# Side-chain replacements in an antibody Fv against a YCII-related protein

The target is a YCII-related domain-containing protein from Mucilaginibacter.

Target sequence: MIHASAYKDPHHVMLFFEEITNAANHQQCLTDRVGYYEELKSNGKVVISGNFWNQDKNFVIVSVSNDDELLHIIENDPAIKQNVLELVKAMPF

Starting Fv, with heavy (HC) and light (LC) chains each numbered sequentially: VH: QVQLVQSGAEVKKPGSSVKVSCKASGIDFRFIIISWVRQAPGQGLEWIGGIDTIYEKTNYNAKFQGRVTITVDKSTTTAYMELSSLRSEDTAVYFCARSNVRSTEAVFRVWGQGTTVTVSS VL: DIQMTQSPSSLSASVGDRVTITCKASQSISNYLAWYQQKPGKAPKFLIYAASSRGSGVPDRFSGSGSGTDFTLTISSLQPEDFATYFCQQGYSYPLTFGQGTKLEIK

Structure prediction before any mutation:
């Protein structure tokens, strides 16, 4: 059977996150998250991360070839695993 | 503004089935778990089961195994819970609730408004 | 299955009181315990997860503690809007289970 998702060209997805709990009270998680996305950036999987200037919202831009790769990035995000943040939107561009 | 909006109240006869819907908005439907929890009148909360919206993998409380089916329709961002062979003991308010996919702790952060199902002769 | 036992089943207290509700798991659940508040005719409202982590927007008077099998929810200065039933929930393993609830009445 065809593994259709394995044949897509890489594309960018903007991931938007919101707090489940006050993230300032979870400093070790935030530190681990910085390291997590820095590693992904060094491997070409993350383009940029930060906050929107005028909305103070957390985002990450990733480069992925399919939904399985995208899920892998999200499910291993320390803030997702520890219920500090939730993913509210994934916007291909 | 994550919302879960459920279908309306149902009155059913013993032996019939009910299917309750739970429409999600304000969140990416691909990366969540939708669970179903019920509360009989004057009683506590009882977990029925849940579904991972990506792989559509279900987990059911053994108490309901064989009578419950939980499904999703990704195109309408809607989860469904169908309970068959209804008995008077199934009279309850049925809630849907969501959690992060793959989190280390299952936590119900957002709840639907509830659907009253009444089973009577 | 992991059984969750709350005590007391009901409790009367005055505005301003410190209130403590306990929850005991039949086996260790690490700190994977959540607390919910439910008012009559409403869905449960998320308060606390991981035993002590307050949800965004939850007032500071709500605090949780514990690990392993013994957990507490404390309301440090009871307000009129805190009249509700409180449930604990273990999120450690399937099937997910709730305590039977503690009804808090304000006098």
């Amino acid at each position: 059977m065809i593994h259709a998702s394995a044949y897509k060209d890489p594309h960018h997805v903007m991931l938007f996150f919101e707090e489940i709990t006050n993230a300032a009270n979870h400093q070790q998680c935030l530190t681990d998250r910085v390291g997590y996305y820095e590693e992904l950036k060094s491997n070409g999987k993350v383009v940029i991360s930060g906050n929107f200037w005028n909305q103070d919202k957390n985002f990450v831009i990733v480069s992925v070839s399919n939904d399985d790769e995208l899920l892998h990035i999200i499910e291993n995000d320390p803030a997702i695993k520890q219920n500090v943040l939730e993913l509210v939107k994934a916007m291909p561009f | 503004q994550v919302q879960l909006v459920q279908s309306g109240a149902e009155v059913k006869k013993p032996g019939s089935s009910v299917k309750v819907s739970c429409k999600a908005s304000g969140i990416d439907f691909r990366f969540i778990i939708i669970s179903w929890v019920r509360q009989a009148p004057g009683q506590g909360l009882e977990w029925i089961g849940g579904i991972d919206t990506i792989y559509e993998k279900t987990n059911y409380n053994a108490k309901f195994q064989g009578r419950v089916t939980i499904t999703v329709d990704k195109s309408t961002t809607t989860a469904y819970m169908e309970l068959s062979s209804l008995r008077s003991e199934d009279t309850a308010v049925y809630f849907c609730a969501r959690s992060n996919v793959r989190s280390t702790e299952a936590v119900f952060r957002v709840w639907g408004q509830g659907t009253t199902v009444t089973v009577s002769s | 299955d992991i059984q969750m036992t709350q005590s007391p089943s009901s409790l009367s207290a005055s505005v301003g009181d410190r209130v403590t509700i306990t929850c005991k798991a039949s086996q260790s659940i690490s700190n994977y315990l959540a607390w919910y508040q439910q008012k009559p005719g409403k869905a449960p409202k998320f308060l606390i997860y991981a035993a002590s982590s307050r949800g965004s927007g939850v007032p500071d008077r709500f605090s949780g503690s514990g690990s392993g099998t013994d957990f507490t929810l404390t309301i440090s200065s009871l307000q009129p809007e805190d009249f509700a039933t409180y449930f604990c929930q273990q999120g450690y393993s399937y099937p997910l289970t709730f305590g039977q609830g503690t009804k808090l009445e304000i006098k």

All structures and effects on binding described here come from computation rather than experiment.

Round 1. Replacing HC Ile54 with Phe in CDR-H2 is predicted to strengthen binding greatly. Isoleucine rests against Leu71 of a target helix, whereas phenylalanine also reaches the target's Asp67 and Asp68. Its broad ring probably covers this helical face more fully. The variant becomes the template, the best design so far and the basis for further replacements.

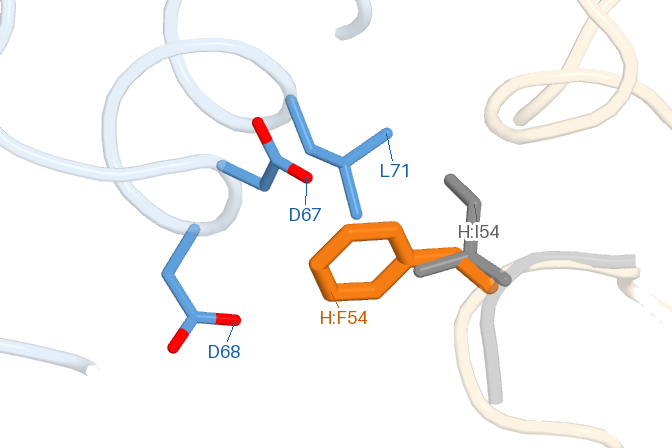
HC Ile54 to Phe beside target Asp67, Asp68 and Leu71, with the old side chain gray, the new one orange and target residues blue. Here and below, any dashes link polar atoms that lie close in one sampled model; the text goes by what most predictions agree on, which may be fewer bonds.

Round 2. HC Tyr55 to Phe is combined with HC Val101 to Tyr, and predicted affinity falls sharply. In the template, these residues lie against target Leu71 and Glu75, respectively. The variant cannot be placed reliably on the target, so the lost hydroxyl in CDR-H2 and the added bulk in CDR-H3 both remain possible causes. Neither replacement is kept.

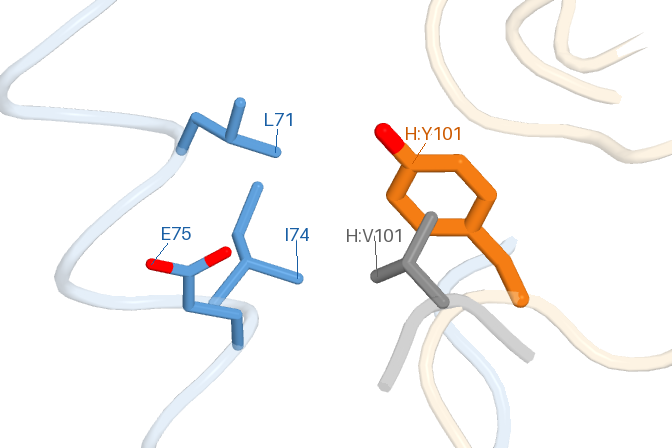
HC Val101 to Tyr near target Leu71, Ile74 and Glu75.

Round 3. With HC Arg109 to Glu and LC Ser53 to Asp, the modelled interaction gets much weaker, and the template stands. The CDR-H3 arginine forms a salt bridge with target Glu86, contacts Ile20 and hydrogen-bonds to the Glu19 backbone, while the serine only grazes target Thr21 and His26. The variant's binding mode is uncertain. Repulsion from Glu86 is plausible, although the two replacements are not separated.

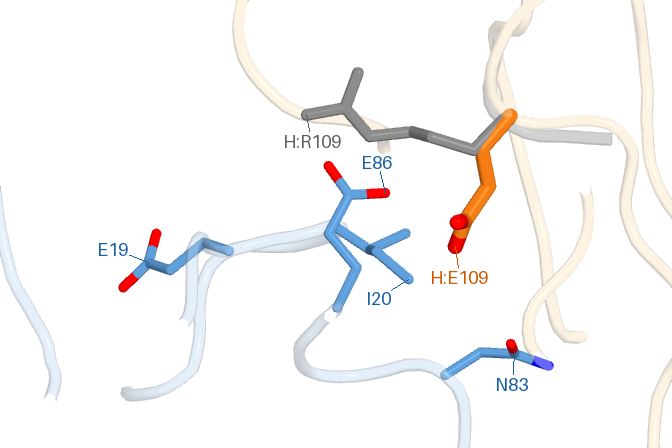
HC Arg109 to Glu, superimposed on the template's pose, with target Glu19, Ile20, Asn83 and Glu86.

Round 4. Changing HC Phe54 to Arg is predicted to impair binding severely. Arginine still meets target Asp67 and Leu71 and forms a salt bridge with Asp68. Charge pairing by a flexible side chain appears to be a poor substitute for aromatic packing here, and phenylalanine stays.

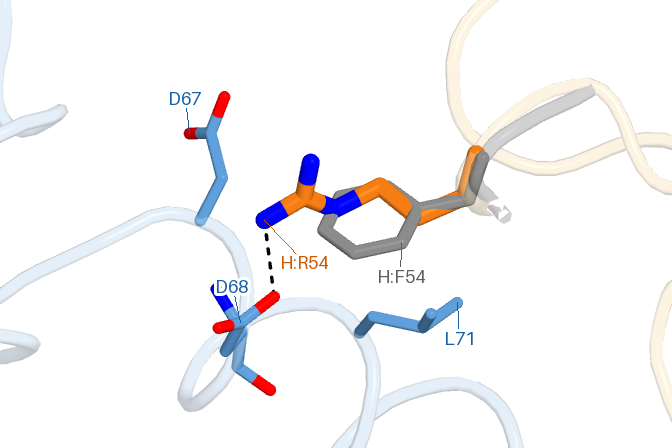
HC Phe54 to Arg beside target Asp67, Asp68 and Leu71.

Round 5. HC Ile27 to Leu, in CDR-H1, leaves predicted binding essentially unchanged. Isoleucine brushes target Leu87 and Val88, and leucine only Val88, so there seems to be little packing at stake. The hydrogen bond from HC Arg109 to target Glu19 disappears without evident cost. The template is retained.

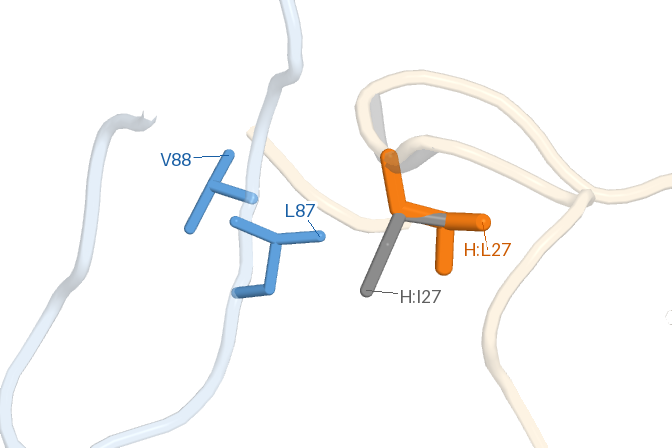
HC Ile27 to Leu near target Leu87 and Val88.

Round 6. HC Thr104 to Val is paired with LC Tyr49 to Val, and predicted affinity rises. In CDR-H3, valine preserves the backbone-to-backbone hydrogen bond with target Lys81 but lacks threonine's additional bond to that residue. The LC framework valine stays against target Asn83, giving up tyrosine's contact with Thr21 and its bonds to the Gln82 and Asn83 backbone. LC Arg54 also loses its bond to target Thr21. These losses do not explain the gain, which cannot be assigned to either valine alone. Both enter the template.

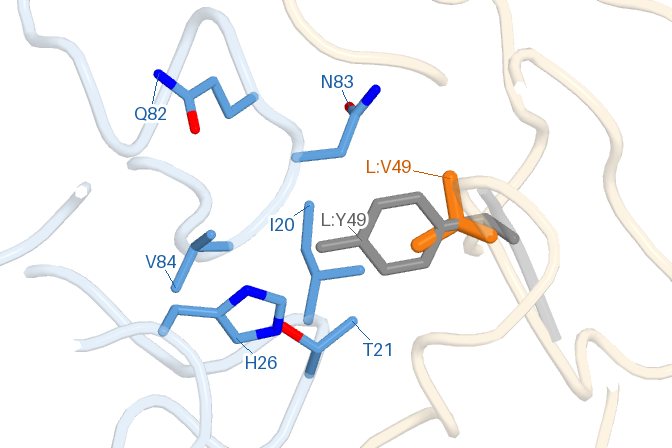
LC Tyr49 to Val with nearby target residues, including Thr21, Gln82 and Asn83.

Round 7. When HC Phe54 is changed to Val, predicted binding is greatly reduced. Valine reaches target Leu71 but neither Asp67 nor Asp68, and contacts elsewhere lapse, including that of HC Val101 with target Glu75. The result again suggests that a small aliphatic group covers too little of the helix, and the template keeps its ring.

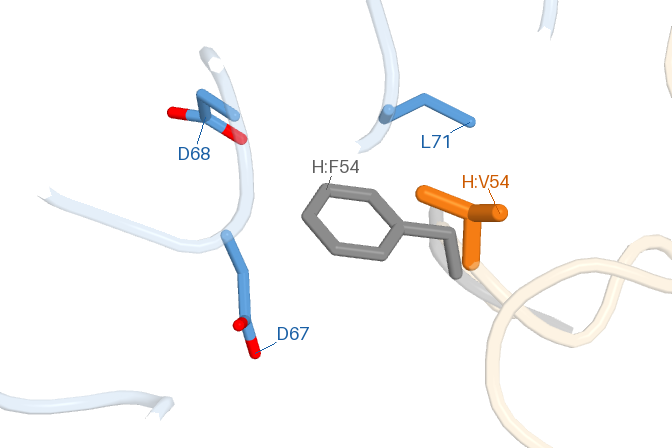
HC Phe54 to Val beside target Asp67, Asp68 and Leu71.

Round 8. HC Asn100 to Glu is predicted to weaken binding drastically and is not adopted. This CDR-H3 asparagine hydrogen-bonds to target Asn83 and the backbone of Ile80 and Leu85, while nestling against Ile80 and Glu86. No dependable complex emerges for the variant. Glutamate is longer and lacks the amide's donor group, so it probably disrupts this network while bringing negative charge close to Glu86.

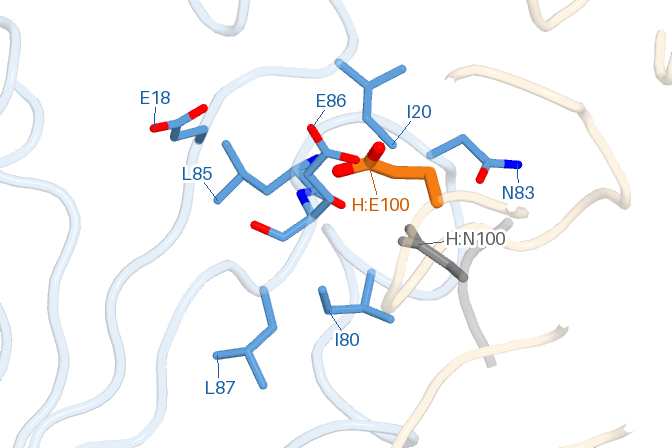
HC Asn100 to Glu, superimposed on the template's pose, with target residues including Ile80, Asn83, Leu85 and Glu86.

Round 9. HC Phe31 to Met together with HC Val104 to Gln makes the modelled interaction weaker. In CDR-H1, methionine retains the ring's contacts with target Leu70, Leu71 and Ile74 but misses Leu87. Glutamine keeps the backbone bond to target Lys81 and adds packing there. HC Asp28 loses its bond to target Ala90, and HC Val101 its contact with Glu75. Poorer filling of the hydrophobic patch may contribute, but neither replacement is tested alone, and both are dropped.

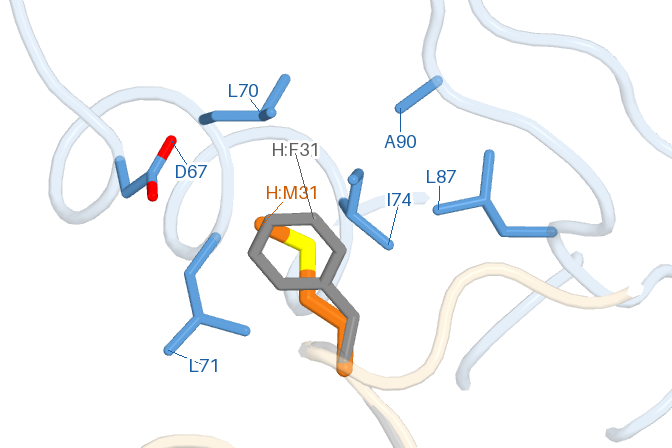
HC Phe31 to Met among target residues including Leu70, Leu71, Ile74 and Leu87.

Round 10. On replacing HC Tyr55 with Phe and LC Gly55 with Lys, predicted affinity falls steeply, leaving the template as it is. Local contacts offer no explanation: the ring still meets target Leu71, and the CDR-L2 position still only skims target Ile20 and Thr21. CDR-H3 loses some contacts with target Glu19, Glu75 and Glu86 while HC Arg30 gains packing against Asp67, suggesting a wider shift that either replacement could cause.

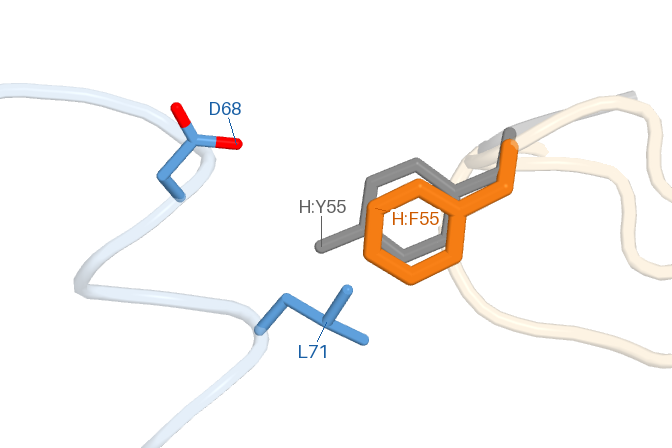
HC Tyr55 to Phe near target Asp68 and Leu71.

Round 11. HC Arg98 to Lys, at the base of CDR-H3, is predicted to improve binding and is carried into the template. Both side chains form a salt bridge with target Glu86, and HC Arg109 loses its bond to the target's Glu19 backbone. Lysine's smaller charged group may fit more easily, though the contacts alone do not account for the gain.

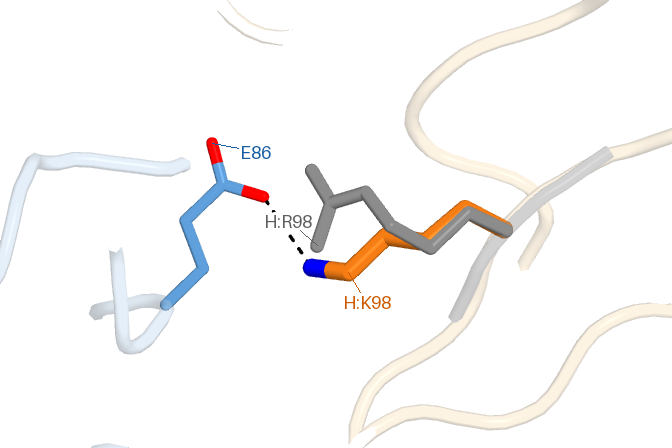
HC Arg98 to Lys beside target Glu86.

Round 12. With HC Ile27 changed to Val, predicted affinity holds about level. The shorter side chain remains in glancing contact with target Leu87 and Val88 but no longer approaches Glu86, and HC Asp28 loses its bond to target Ala90. The position seems tolerant of aliphatic shape, and isoleucine remains.

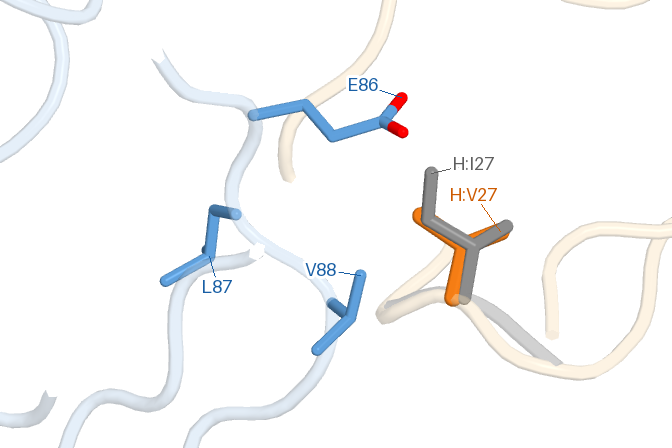
HC Ile27 to Val near target Glu86, Leu87 and Val88.

Round 13. Replacing HC Phe31 with Trp makes the modelled interaction far weaker. Tryptophan touches all of phenylalanine's partners as well as target Asp67 and Ala90, while HC Val101 loses contact with target Glu75. The larger indole may fit the patch poorly and disturb neighbouring packing despite its wider reach. Phenylalanine is retained.

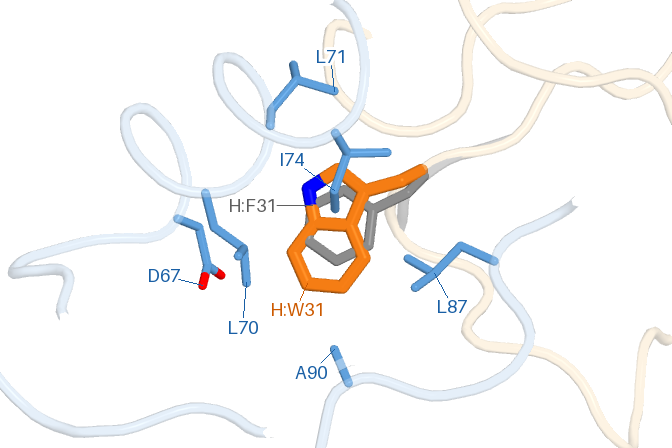
HC Phe31 to Trp among target Asp67, Leu70, Leu71, Ile74, Leu87 and Ala90.

Round 14. After HC Gly26 to Tyr, predicted binding is much the same. Either residue has only marginal contact with target Val88, so the ring apparently finds no useful surface at this edge of CDR-H1. The template is unaltered.

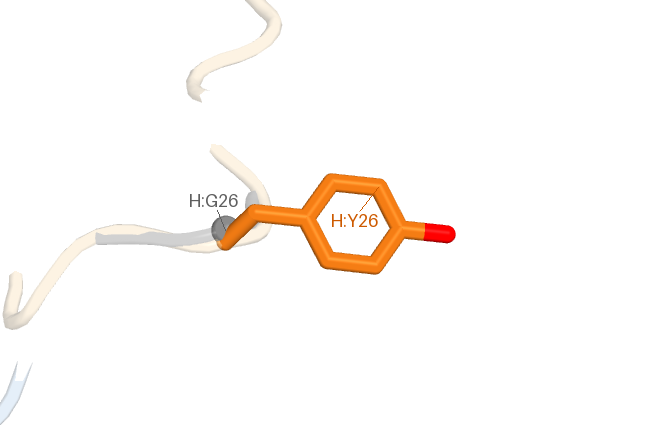
HC Gly26 to Tyr, with no target residue close enough to be drawn.

Round 15. HC Asp28 to Glu has little effect on predicted affinity and is not carried forward. Both residues hydrogen-bond to the backbone of a target strand at Val88 and Ala90. Glutamate adds packing against target Leu87 and Ala90 without evident benefit, perhaps because the shared main-chain pairing with Val88 matters more.

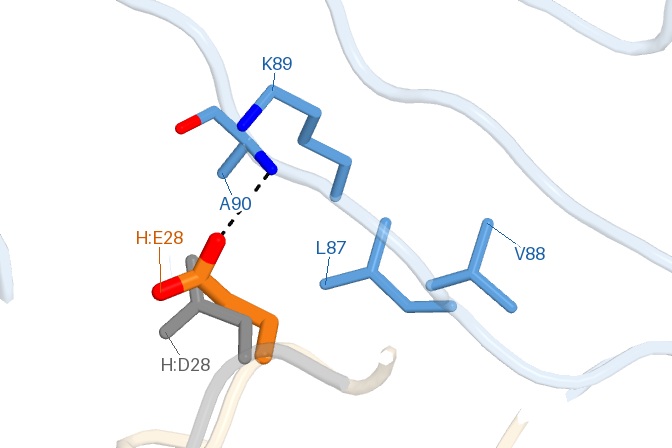
HC Asp28 to Glu alongside target Leu87, Val88, Lys89 and Ala90.

Round 16. Combining HC Arg102 to Phe with LC Gly55 to Ala is predicted to impair binding greatly. The CDR-H3 position trades its salt bridge with target Glu75 for wider packing across Leu71, Ile74 and Glu75, while the alanine, like glycine, hardly meets the target. HC Ile27 gains contact with target Val88, but HC Phe31 loses target Ile74, and HC Phe54 loses target Asp67 and Asp68. The missing charge pair and disturbed rings could explain the decline, although the alanine may also contribute. Both replacements are set aside.

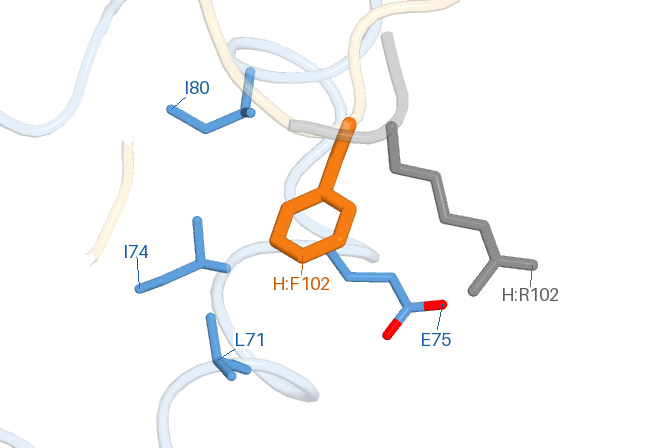
HC Arg102 to Phe near target Leu71, Ile74, Glu75 and Ile80.

Round 17. HC Gly26 to Glu leaves the modelled interaction about as strong as before. Contact with target Val88 remains slight, suggesting that this peripheral position accepts charge as readily as bulk. Glycine stays.

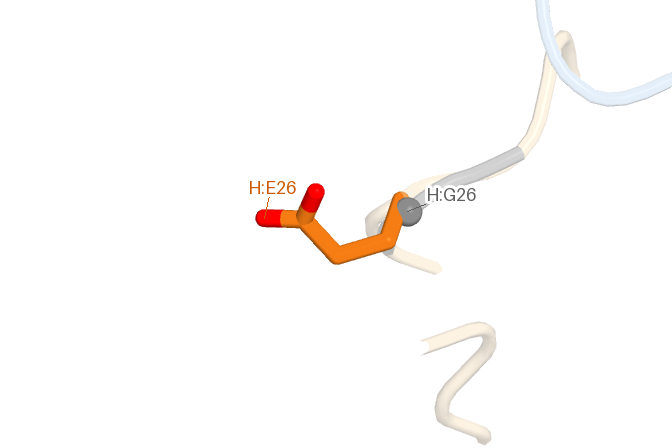
HC Gly26 to Glu, with no target residue near enough to appear.

The best design overall is the template from round 11, which carries HC Ile54 to Phe, HC Arg98 to Lys, HC Thr104 to Val and LC Tyr49 to Val. Its predicted binding is greatly improved over the starting Fv, and its interface is modelled with confidence.

Final sequence: VH: QVQLVQSGAEVKKPGSSVKVSCKASGIDFRFIIISWVRQAPGQGLEWIGGIDTFYEKTNYNAKFQGRVTITVDKSTTTAYMELSSLRSEDTAVYFCAKSNVRSVEAVFRVWGQGTTVTVSS VL: DIQMTQSPSSLSASVGDRVTITCKASQSISNYLAWYQQKPGKAPKFLIVAASSRGSGVPDRFSGSGSGTDFTLTISSLQPEDFATYFCQQGYSYPLTFGQGTKLEIK

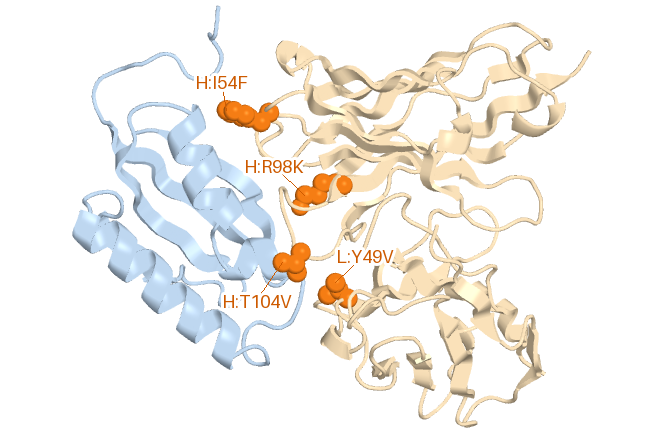
The whole final complex, with the target pale blue, the Fv pale orange and side chains that differ from the start as orange spheres.

Against this target, the predictions favor phenylalanine at HC 31, on the hydrophobic patch of target Leu70, Leu71, Ile74 and Leu87, and at HC 54, across target Asp67, Asp68 and Leu71. In CDR-H3 they favor a neutral, hydrogen-bonding asparagine at HC 100, and lysine over arginine at HC 98 opposite target Glu86. The preferred model also pairs HC Arg109 with target Glu86 and HC Arg102 with target Glu75, and has valines at HC 104 and LC 49, though the evidence for these comes from paired replacements. Main-chain hydrogen bonds link HC Asp28, HC Val104 and LC Ser56 to target Val88, Lys81 and Ile20, respectively, and HC 26, 27 and 28 tolerate the side chains tried.

The predictions argue against valine or arginine at HC 54, tryptophan at HC 31 and acidic side chains facing target Glu86. Changes to HC Tyr55, HC Val101 and LC Gly55 also warrant caution, although none is examined alone. An added salt bridge or wider contact does not by itself raise predicted affinity on this surface.